Student: Which surface does this 87-residue minibinder cover on its target, the FlgD/Vpr Ig-like domain-containing protein from Bacteroides sp. SM23_62? Here are the two sequences.
Target: MVPNEFELGQNYPNPFNPTTHIQYAIARTADVSLSIFDLMGREIKTLVSDKKSQGSYTAIWDGTDNTGQKVASGIYFYRLKSDGITLTKRMVLLR
Starting binder: SEAEDEGLTPEEKKRKRLREAKTRVDILPDIRAILLEEAIELIKSGKDSKKEIKELLKLLKNDKKVRKMNKKEVKELKKELGLSENQ

The predicted pose of the binder on its target:
């Protein structure tokens, strides 16, 4: 099945400890950004930053920041940006 | 982070901080909308969720304060870099 819309799935498991999976869909070839943010809107981790063709994808977050350090339990947000589209969802890390 | 700032000139550090602050300004409306939707759904559910609702309202109050701080930081950094409001 080939996606015809950009989509961002709810992470699974949620809540998670410390690993979660995020499914997303790309409707046409474009630059894709998928990043993790905290409640203050600070970027914690970049999971995806490259050009992706049309398709369905899965990203994995292990609860670490860009330096590899574990982040605290709490509420986090993940955002897909591609082709002028922005999709954001909430997730909960419980250690 | 401090590790990511190593080797940067003062101007490069300011430009990095500006990009980071702009990102926060850009995403915070979405964060607020998600938190508000969650609070509304808890209220509509009719479940005994007073504690969860109070925590969400506390987060929403903090979000307003953080958004104001980030917009001020963007304005100040643009001034220090000699940029207009559109840059």
């Amino acid at each position: 099945m080939v996606p015809n819309e950009f989509e961002l799935g709810q992470n699974y498991p949620n809540p998670f400890n410390p690993t979660t999976h995020i499914q997303y869909a790309i409707a046409r070839t474009a630059d894709v950004s998928l990043s993790i943010f905290d409640l203050m809107g600070r970027e914690i981790k970049t999971l995806v930053s490259d050009k992706k063709s049309q398709g369905s994808y899965t990203a994995i977050w292990d609860g670490t920041d860009n330096t590899g350090q574990k982040v605290a339990s709490g509420i986090y947000f993940y955002r897909l940006k591609s082709d002028g589209i922005t999709l954001t969802k909430r997730m909960v890390l419980l250690r | 982070s401090e590790a990511e700032d190593e080797g940067l000139t003062p101007e490069e550090k300011k430009r990095k901080r500006l990009r980071e602050a702009k990102t926060r300004v850009d995403i915070l409306p979405d964060i607020r909308a998600i938190l508000l939707e969650e609070a509304i759904e808890l209220i509509k559910s009719g479940k005994d969720s007073k504690k969860e609702i109070k925590e969400l309202l506390k987060l929403l109050k903090n979000d307003k304060k953080v958004r104001k701080m980030n917009k001020k930081e963007v304005k100040e950094l643009k001034k220090e870099l000699g940029l207009s409001e559109n840059q």

Tutor: It covers a strand face and a neighbouring loop. The target's strands offer oily Phe37 and Phe77, the threonine Thr88, and a basic group: Arg79, Lys81, Lys89 and Arg90. Its loop adds Leu39, Met40, Gly41 and Arg42. The binder's first helix, from Thr23 to Glu38, does most of the touching; Leu59 and Val66 on its second helix reach target Leu39 and Met40. Everything here, structures and outcomes alike, is computed; no affinity has been measured.

Student: Take p.Asp26Ser, p.Ile34Val and p.Glu38Pro. Asp26 forms salt bridges with target Arg79 and Lys81, Ile34 packs against Phe77, Thr88, Lys89 and Arg90, and Glu38 pairs with Arg90. How does this design stack up against the starting binder, our current lead?

Tutor: Far behind it, by prediction, so the lead stays. Val34 keeps all of Ile34's contacts, but Ser26 only grazes target Arg79, and Pro38 rests on Arg90 without a salt bridge. Losing two acids opposite basic residues is a likely reason, though the three changes came together.

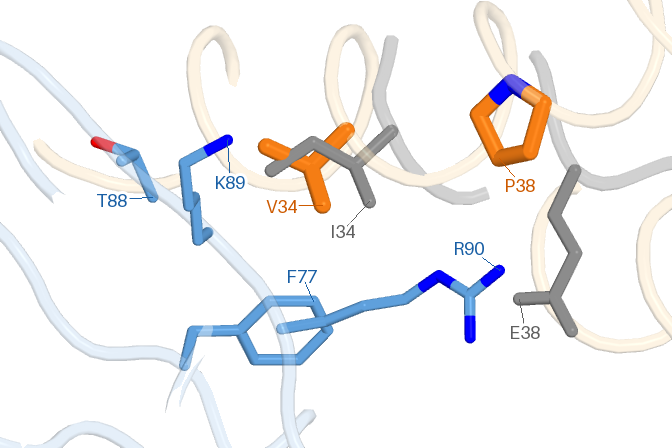
p.Ile34Val and p.Glu38Pro, with old side chains gray, new ones orange, and target residues Phe77, Thr88, Lys89 and Arg90 blue. Here and below, any dashes link polar atoms that lie close in one sampled model; the description keeps to bonds found in a majority of the models.

Student: Next, p.Ile27Glu, p.Asp30Lys and p.Leu35Ile. Ile27 packs on target Phe37, Gly41 and Arg79, Asp30 hydrogen-bonds to Thr88, and Leu35 sits on Phe77. Is it true that these would leave binding unaffected?

Tutor: No, predicted binding drops a long way, and the lead is unchanged. The model settles on no trustworthy pose, so there are no new contacts to read. A charged Glu27 facing oily Phe37 may be part of the trouble.

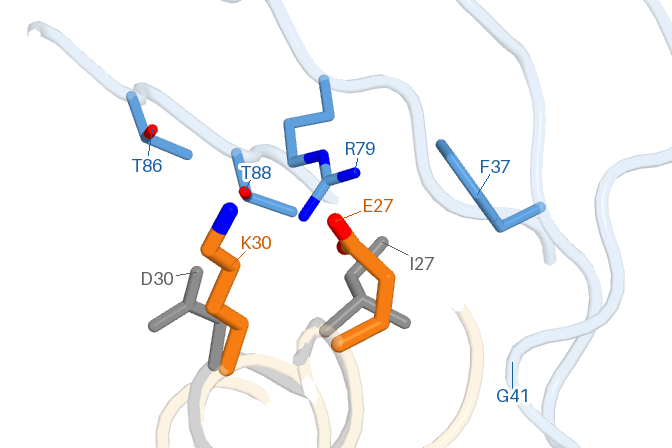
p.Ile27Glu and p.Asp30Lys, laid onto the earlier design's pose, near target Phe37, Gly41, Arg79, Thr86 and Thr88.

Student: Would p.Ile27Leu, p.Leu28Met and p.Asn70Gln help or hurt? Leu28 packs on target Met40 and Gly41, and Asn70 only brushes Met40.

Tutor: Hurt, the prediction says, and plainly; the lead stands. Leu27 loses Arg79, Met28 loses Gly41, and Asp26 loses its salt bridge with Lys81. The Gln70 side chain does gain a hydrogen bond to the backbone of target Met40. Perhaps one polar contact doesn't repay the others.

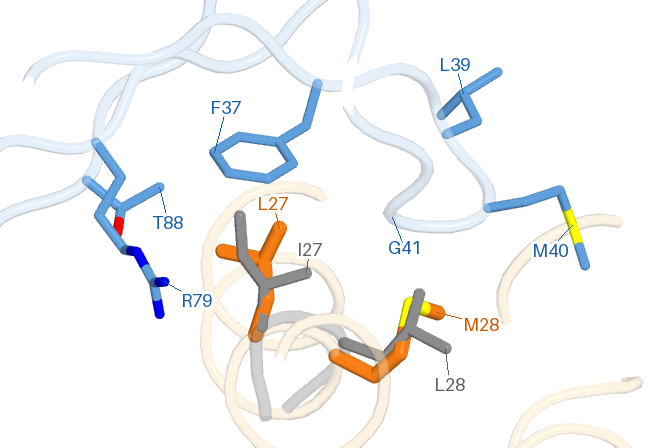
p.Ile27Leu and p.Leu28Met beside target Phe37, Leu39, Met40, Gly41, Arg79 and Thr88.

Student: I'm planning to introduce p.Leu28Lys, p.Ile34Glu and p.Leu35Ile, at three positions that pack on the target: 28 on Met40 and Gly41, 34 on Phe77 and its neighbours, 35 on Phe77. What happens to binding?

Tutor: It is predicted to decrease sharply, and the lead is kept. Again no reliable pose emerges. Putting charges at two packing positions probably costs oily contact, but the changes can't be separated.

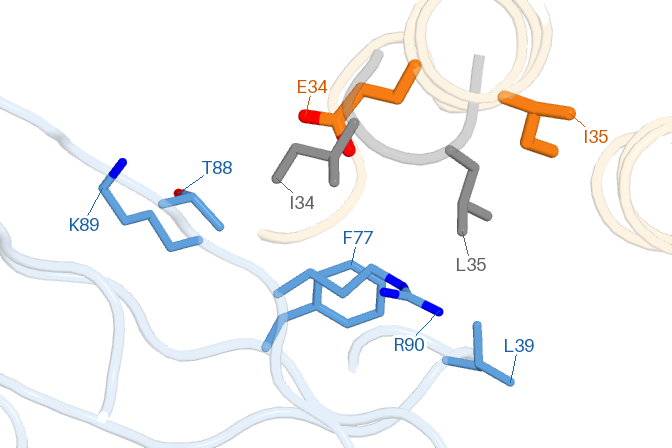
p.Ile34Glu and p.Leu35Ile, laid onto the earlier design's pose, near target Leu39, Phe77, Thr88, Lys89 and Arg90.

Student: I only have budget for variants that improve binding. Does p.Ile27Met with p.Ile34Val qualify? Ile27 touches target Phe37, Gly41 and Arg79; Ile34 touches Phe77, Thr88, Lys89 and Arg90.

Tutor: It qualifies: predicted binding goes up, and both changes are carried forward. Met27 keeps its partners, while Val34 gives up Arg90. Elsewhere Asp30 gains a salt bridge with target Arg79 and Leu59 reaches Ile75, but Thr23 loses Phe37 and Leu28 loses Gly41. Contacts are traded as much as added, so they don't clearly explain the gain.

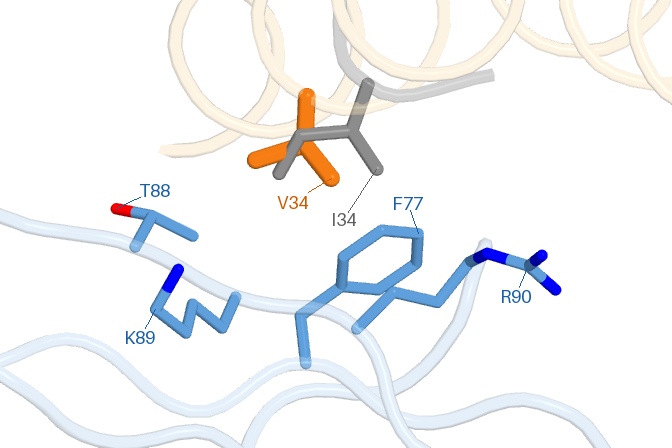
p.Ile34Val beside target Phe77, Thr88, Lys89 and Arg90.

Student: Weaker or stronger: the binder with p.Glu4Gln, p.Met27Ile and p.Asp30Asn? Glu4 packs on target Thr67, Met27 on Phe37, Gly41 and Arg79, and Asp30 on Thr88 and Arg79, with a salt bridge to the latter.

Tutor: Much weaker, by prediction, so the lead keeps Met27. Gln4 has no steady contact, Ile27 holds the same three residues, and Asn30 swaps the salt bridge for a hydrogen bond to Arg79. These modest shifts don't account for so large a drop.

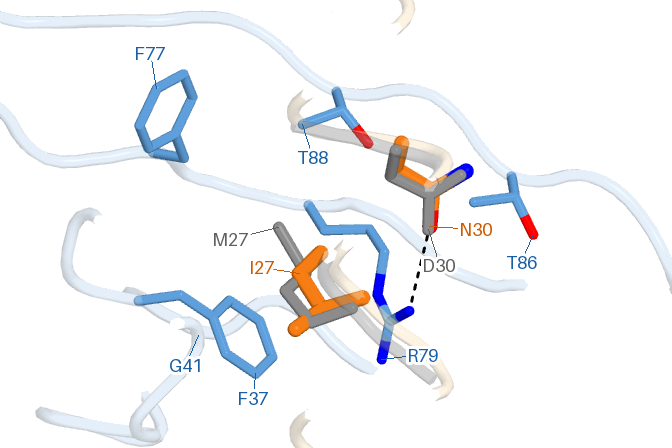
p.Met27Ile and p.Asp30Asn beside target Phe37, Gly41, Phe77, Arg79, Thr86 and Thr88.

Student: How does the p.Asp30His, p.Ala39Val and p.Leu57Lys design stack up against the current lead? Asp30 touches target Arg79 and Thr88; the other two touch nothing steadily.

Tutor: Roughly level in the prediction, so nothing is carried forward. His30 drops the Arg79 salt bridge and packs on Thr86 and Thr88; Val39 and Lys57 stay clear of the target. Keeping threonine contact may offset the lost charge pairing.

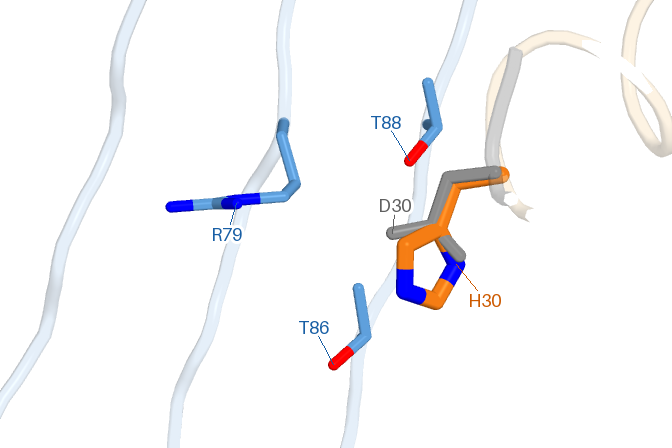
p.Asp30His beside target Arg79, Thr86 and Thr88.

Student: Is it true that p.Glu2Ala, p.Leu42Ala and p.Asp63Asn would leave binding unaffected? None of the three old residues holds the target.

Tutor: No, binding is predicted to rise, and all three changes join the lead. The new residues don't touch the target either. Leu28 packs on target Met40 and Gly41 again, while Val34 loses Lys89 and Leu59 loses Ile75. The contacts leave the improvement unexplained.

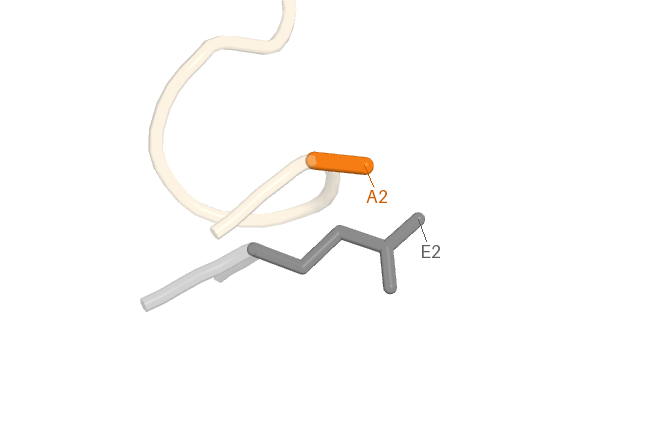
p.Glu2Ala, with no target residue close enough to be drawn.

Student: Would p.Asp26His and p.Leu35Trp help or hurt? Asp26 bridges target Arg79 and Lys81, and Leu35 packs on Phe77.

Tutor: Hurt, by a clear margin in the prediction; the lead holds. Trp35 spreads over target Ile75, Phe77 and Arg90, but His26 touches nothing steadily, Asp30 loses Arg79 and Leu28 loses Gly41. Extra aromatic surface may not make up for the missing acid contacts.

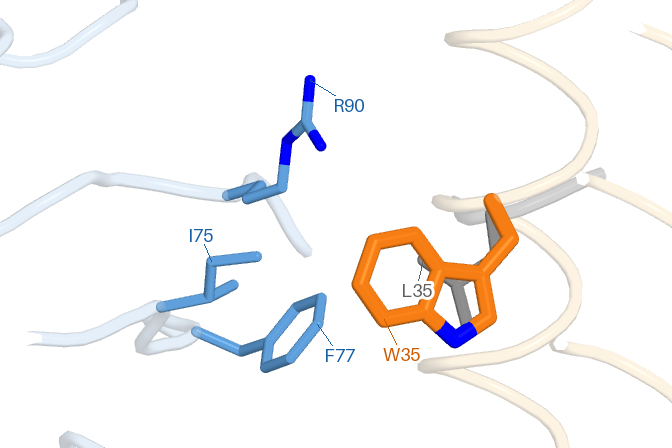
p.Leu35Trp beside target Ile75, Phe77 and Arg90.

Student: I'm planning to introduce p.Asp30His again, now with p.Lys50Arg. Asp30 still touches target Arg79 and Thr88; Lys50 touches nothing. What happens to binding?

Tutor: Predicted binding stays put, and so does the lead. His30 again packs on Thr86 and Thr88, and Arg50 is idle. Asp26's salt bridges also vanish from the model, yet the ranking barely moves, so those bridges alone may not decide it.

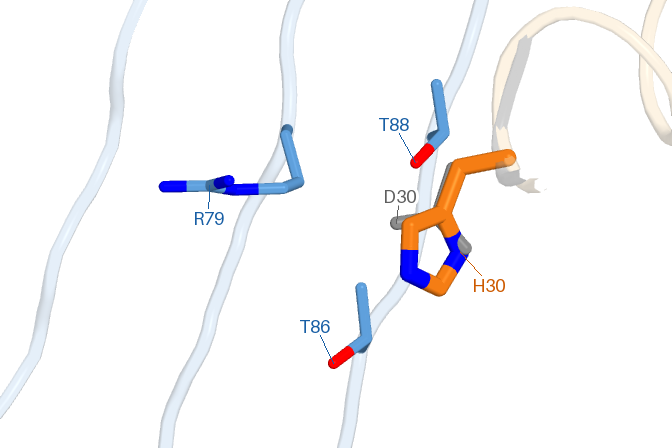
p.Asp30His, here paired with p.Lys50Arg, beside target Arg79, Thr86 and Thr88.

Student: Does p.Ile31Phe with p.Glu38Tyr qualify for my improvements-only budget? Ile31 packs on target Phe77, and Glu38 forms a salt bridge with Arg90.

Tutor: It doesn't; predicted binding goes down steeply, and the lead stays. Phe31 touches more of the target, namely Phe37, Phe77 and Thr88. Tyr38 still lies on Arg90 but lacks the negative charge to pair with it, a plausible part of the loss. Asp26's bridges and Arg24's contact with Arg42 go too.

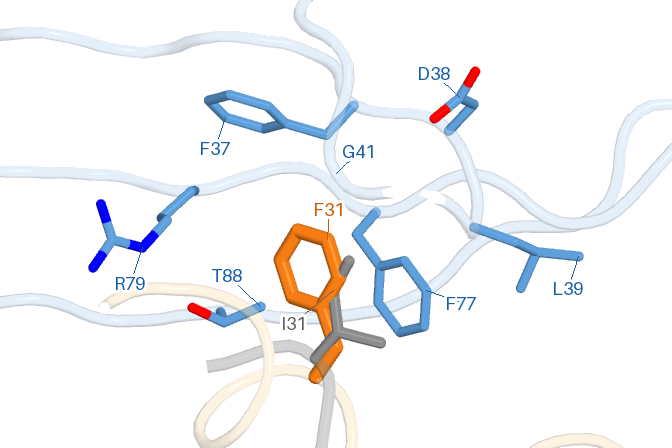
p.Ile31Phe beside target Phe37, Asp38, Leu39, Gly41, Phe77, Arg79 and Thr88.

Student: Weaker or stronger: the binder with p.Arg24His, p.Asp30Gly and p.Val34Leu? Arg24 packs on target Gly41 and Arg42, Asp30 on Arg79 and Thr88, Val34 on Phe77 and Thr88.

Tutor: Far weaker, by prediction; nothing is adopted. His24 keeps both partners and Leu34 adds Lys89, but Gly30 touches nothing. Having no side chain there probably matters, though the design can't prove it.

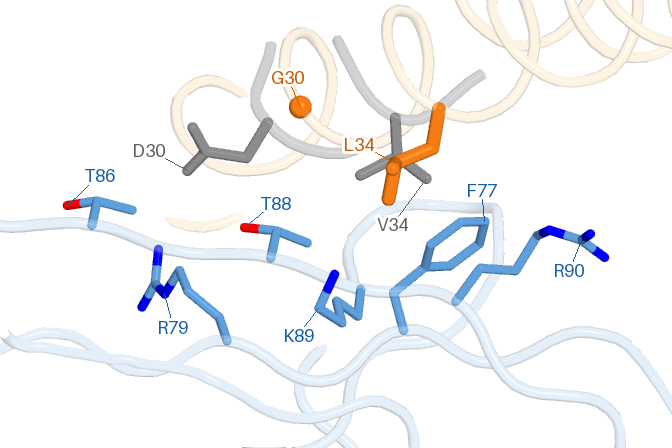
p.Val34Leu and p.Asp30Gly beside target Phe77, Arg79, Thr86, Thr88, Lys89 and Arg90.

Student: How does the p.Arg24Glu, p.Leu28Gln and p.Ile31Val design compare with the current lead? The old residues pack on target Gly41 and Arg42, on Met40 and Gly41, and on Phe77.

Tutor: Behind it, the model predicts, so the lead remains. Glu24 gains a salt bridge with Arg42, and Val31 keeps Phe77. Gln28 trades its packing for a side-chain hydrogen bond to Met40's backbone; a polar group may suit that oily contact less well.

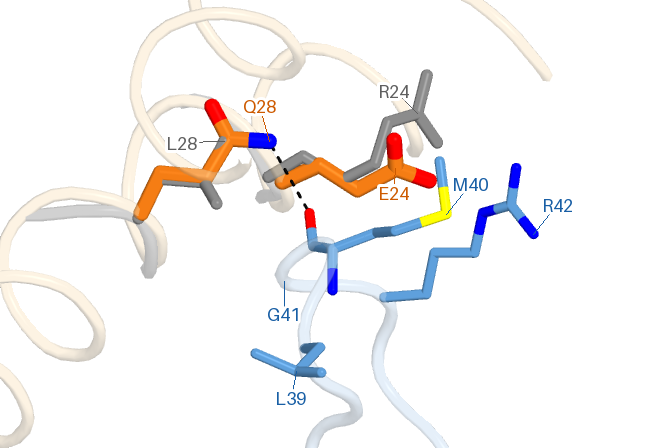
p.Arg24Glu and p.Leu28Gln beside target Leu39, Met40, Gly41 and Arg42.

Student: Would p.Arg24Lys, p.Met27Phe and p.Leu28Phe leave binding unaffected? Arg24 packs on target Gly41 and Arg42, Met27 on Phe37, Gly41 and Arg79, Leu28 on Met40 and Gly41.

Tutor: No, a large drop is predicted, and the lead is untouched. Lys24 keeps its partners, Phe27 shifts onto Phe37, Phe77, Arg79 and Thr88, and Phe28 keeps only Met40. Asp26 loses both salt bridges. Two bulky rings may have disturbed their neighbours.

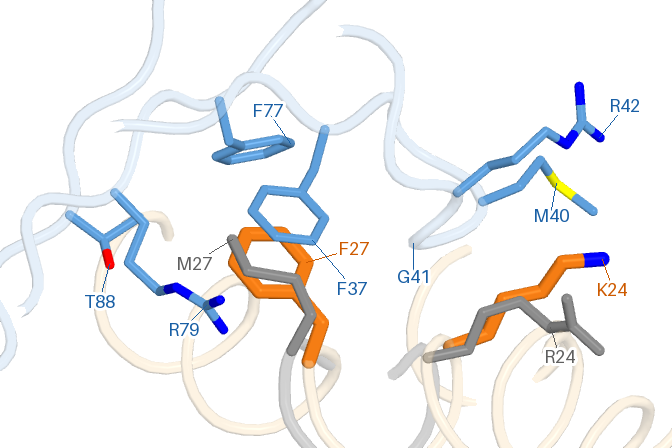
p.Met27Phe and p.Arg24Lys beside target Phe37, Met40, Gly41, Arg42, Phe77, Arg79 and Thr88.

Student: Would p.Asp26Glu, p.Leu28Gln and p.Glu38Lys help or hurt? Asp26 bridges target Arg79 and Lys81, Leu28 packs on Met40 and Gly41, and Glu38 pairs with Arg90.

Tutor: Hurt badly, by prediction; the lead stands. Glu26 keeps both bridges, but Gln28 loses steady contact and Lys38 moves to Ile75. A positive Lys38 can't pair with Arg90, which likely contributes, even though Glu37 picks up that bridge.

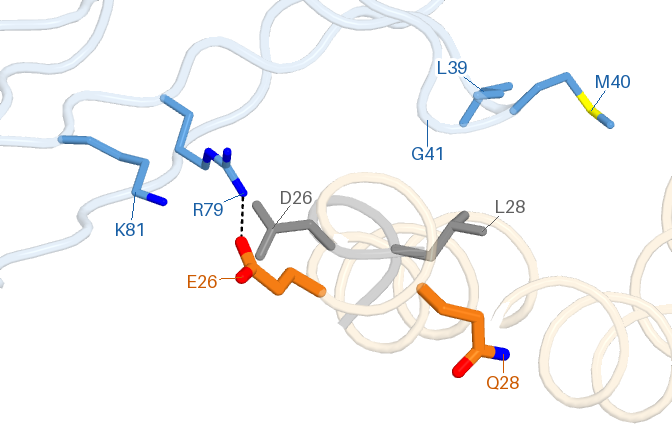
p.Asp26Glu and p.Leu28Gln beside target Leu39, Met40, Gly41, Arg79 and Lys81.

Student: I'm planning to introduce p.Arg24Ile, p.Glu38Arg and p.Leu59Phe. The old residues touch target Gly41 and Arg42, Arg90, and Leu39 respectively. What happens to binding?

Tutor: It is predicted to fall sharply, leaving the lead in place. No dependable pose appears. Arg38 would bring positive charge towards Arg90, a likely handicap, but the other two changes may share the blame.

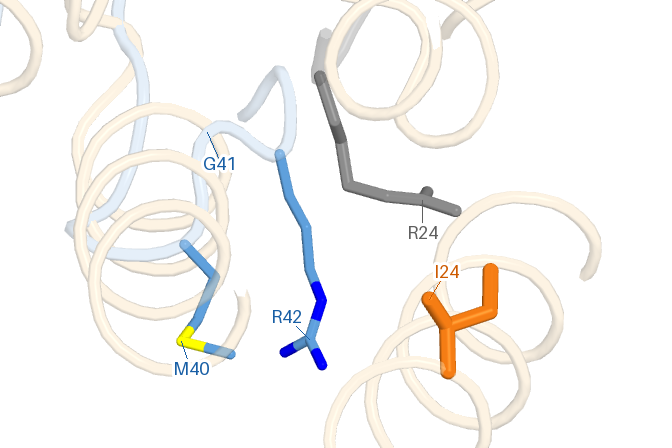
p.Arg24Ile, laid onto the earlier design's pose, near target Met40, Gly41 and Arg42.

Student: Does p.Val34Ile with p.Leu35Gly qualify as an improvement? Val34 packs on target Phe77 and Thr88, Leu35 on Phe77.

Tutor: It doesn't; predicted binding goes far down, and the lead keeps both residues. The pose is again unreliable. Gly35 has no side chain to cover Phe77, which may well hurt.

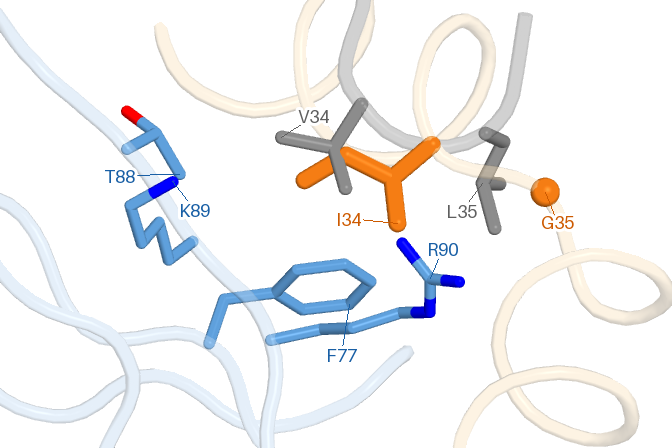
p.Val34Ile and p.Leu35Gly near target Phe77, Thr88, Lys89 and Arg90.

Student: Weaker or stronger: p.Arg24His, p.Leu28Gln and p.Asn62Ile? Arg24 packs on target Gly41 and Arg42, Leu28 on Met40 and Gly41, and Asn62 grazes Met40.

Tutor: Weaker, the prediction says, so no change is kept. His24 holds its partners and Ile62 gains Leu39, but Leu59 leaves Leu39 for Ile75. Gln28 again offers a hydrogen bond to Met40's backbone in place of oily packing, a plausible cost.

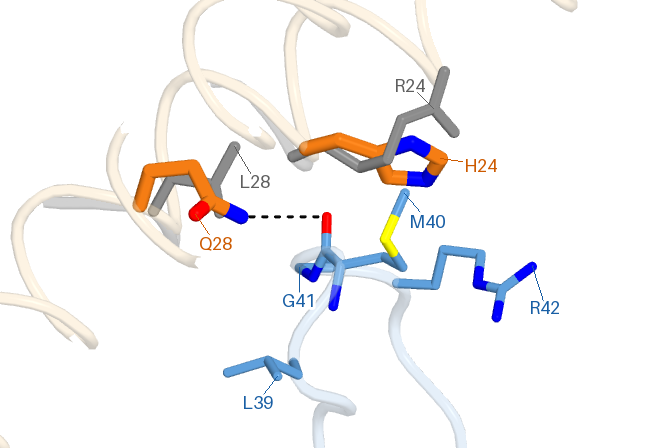
p.Arg24His and p.Leu28Gln beside target Leu39, Met40, Gly41 and Arg42.

Student: And p.Asp26Met with p.Val34Phe, against the current lead? Asp26 bridges target Arg79 and Lys81; Val34 packs on Phe77 and Thr88.

Tutor: Far behind it, by prediction. Phe34 reaches Ile75, Phe77 and Arg90, but Met26 barely meets Arg79, and having no charge it can't form a salt bridge. That may outweigh the added aromatic contact.

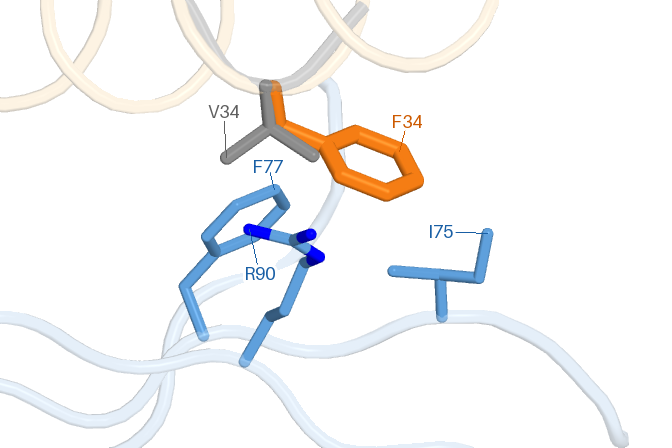
p.Val34Phe, with the old binder laid onto the new pose, beside target Ile75, Phe77 and Arg90.

Student: So which design finishes on top?

Tutor: The one carrying p.Glu2Ala, p.Ile27Met, p.Ile34Val, p.Leu42Ala and p.Asp63Asn, predicted to be far better than the start.
Final binder: SAAEDEGLTPEEKKRKRLREAKTRVDMLPDIRAVLLEEAIEAIKSGKDSKKEIKELLKLLKNNKKVRKMNKKEVKELKKELGLSENQ

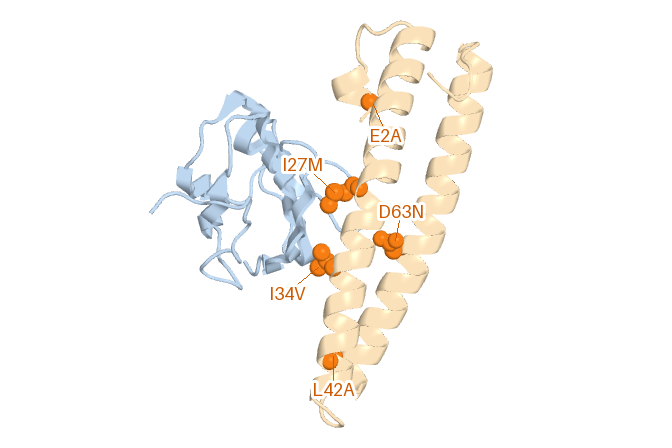
The whole final complex, target pale blue and binder pale orange, with the side chains that differ from the start as orange spheres.

Student: What does this target want from a binder, then?

Tutor: The predictions favor an oily stripe along the first helix, edged with acids. Met27, Leu28, Ile31, Val34 and Leu35 cover target Phe37, Met40, Gly41 and Phe77, while Leu59 and Val66 support them from the second helix. Medium-sized aliphatic side chains fare best there; designs with charge, glutamine, glycine or large aromatics at the first-helix positions tried all lost. Keep an acid at 26, facing Arg79 and Lys81, and Glu38, facing Arg90: every replacement at 38 sat in a losing design, and none restored that residue's own salt bridge. Position 30 is looser, since histidine held level twice, but lysine, asparagine and glycine came with large losses. Arg24 is best left alone.

Keep some doubt, because every design combined changes and no position was tested by itself. More contact didn't guarantee a better prediction, and one gain came from residues that never touch the target.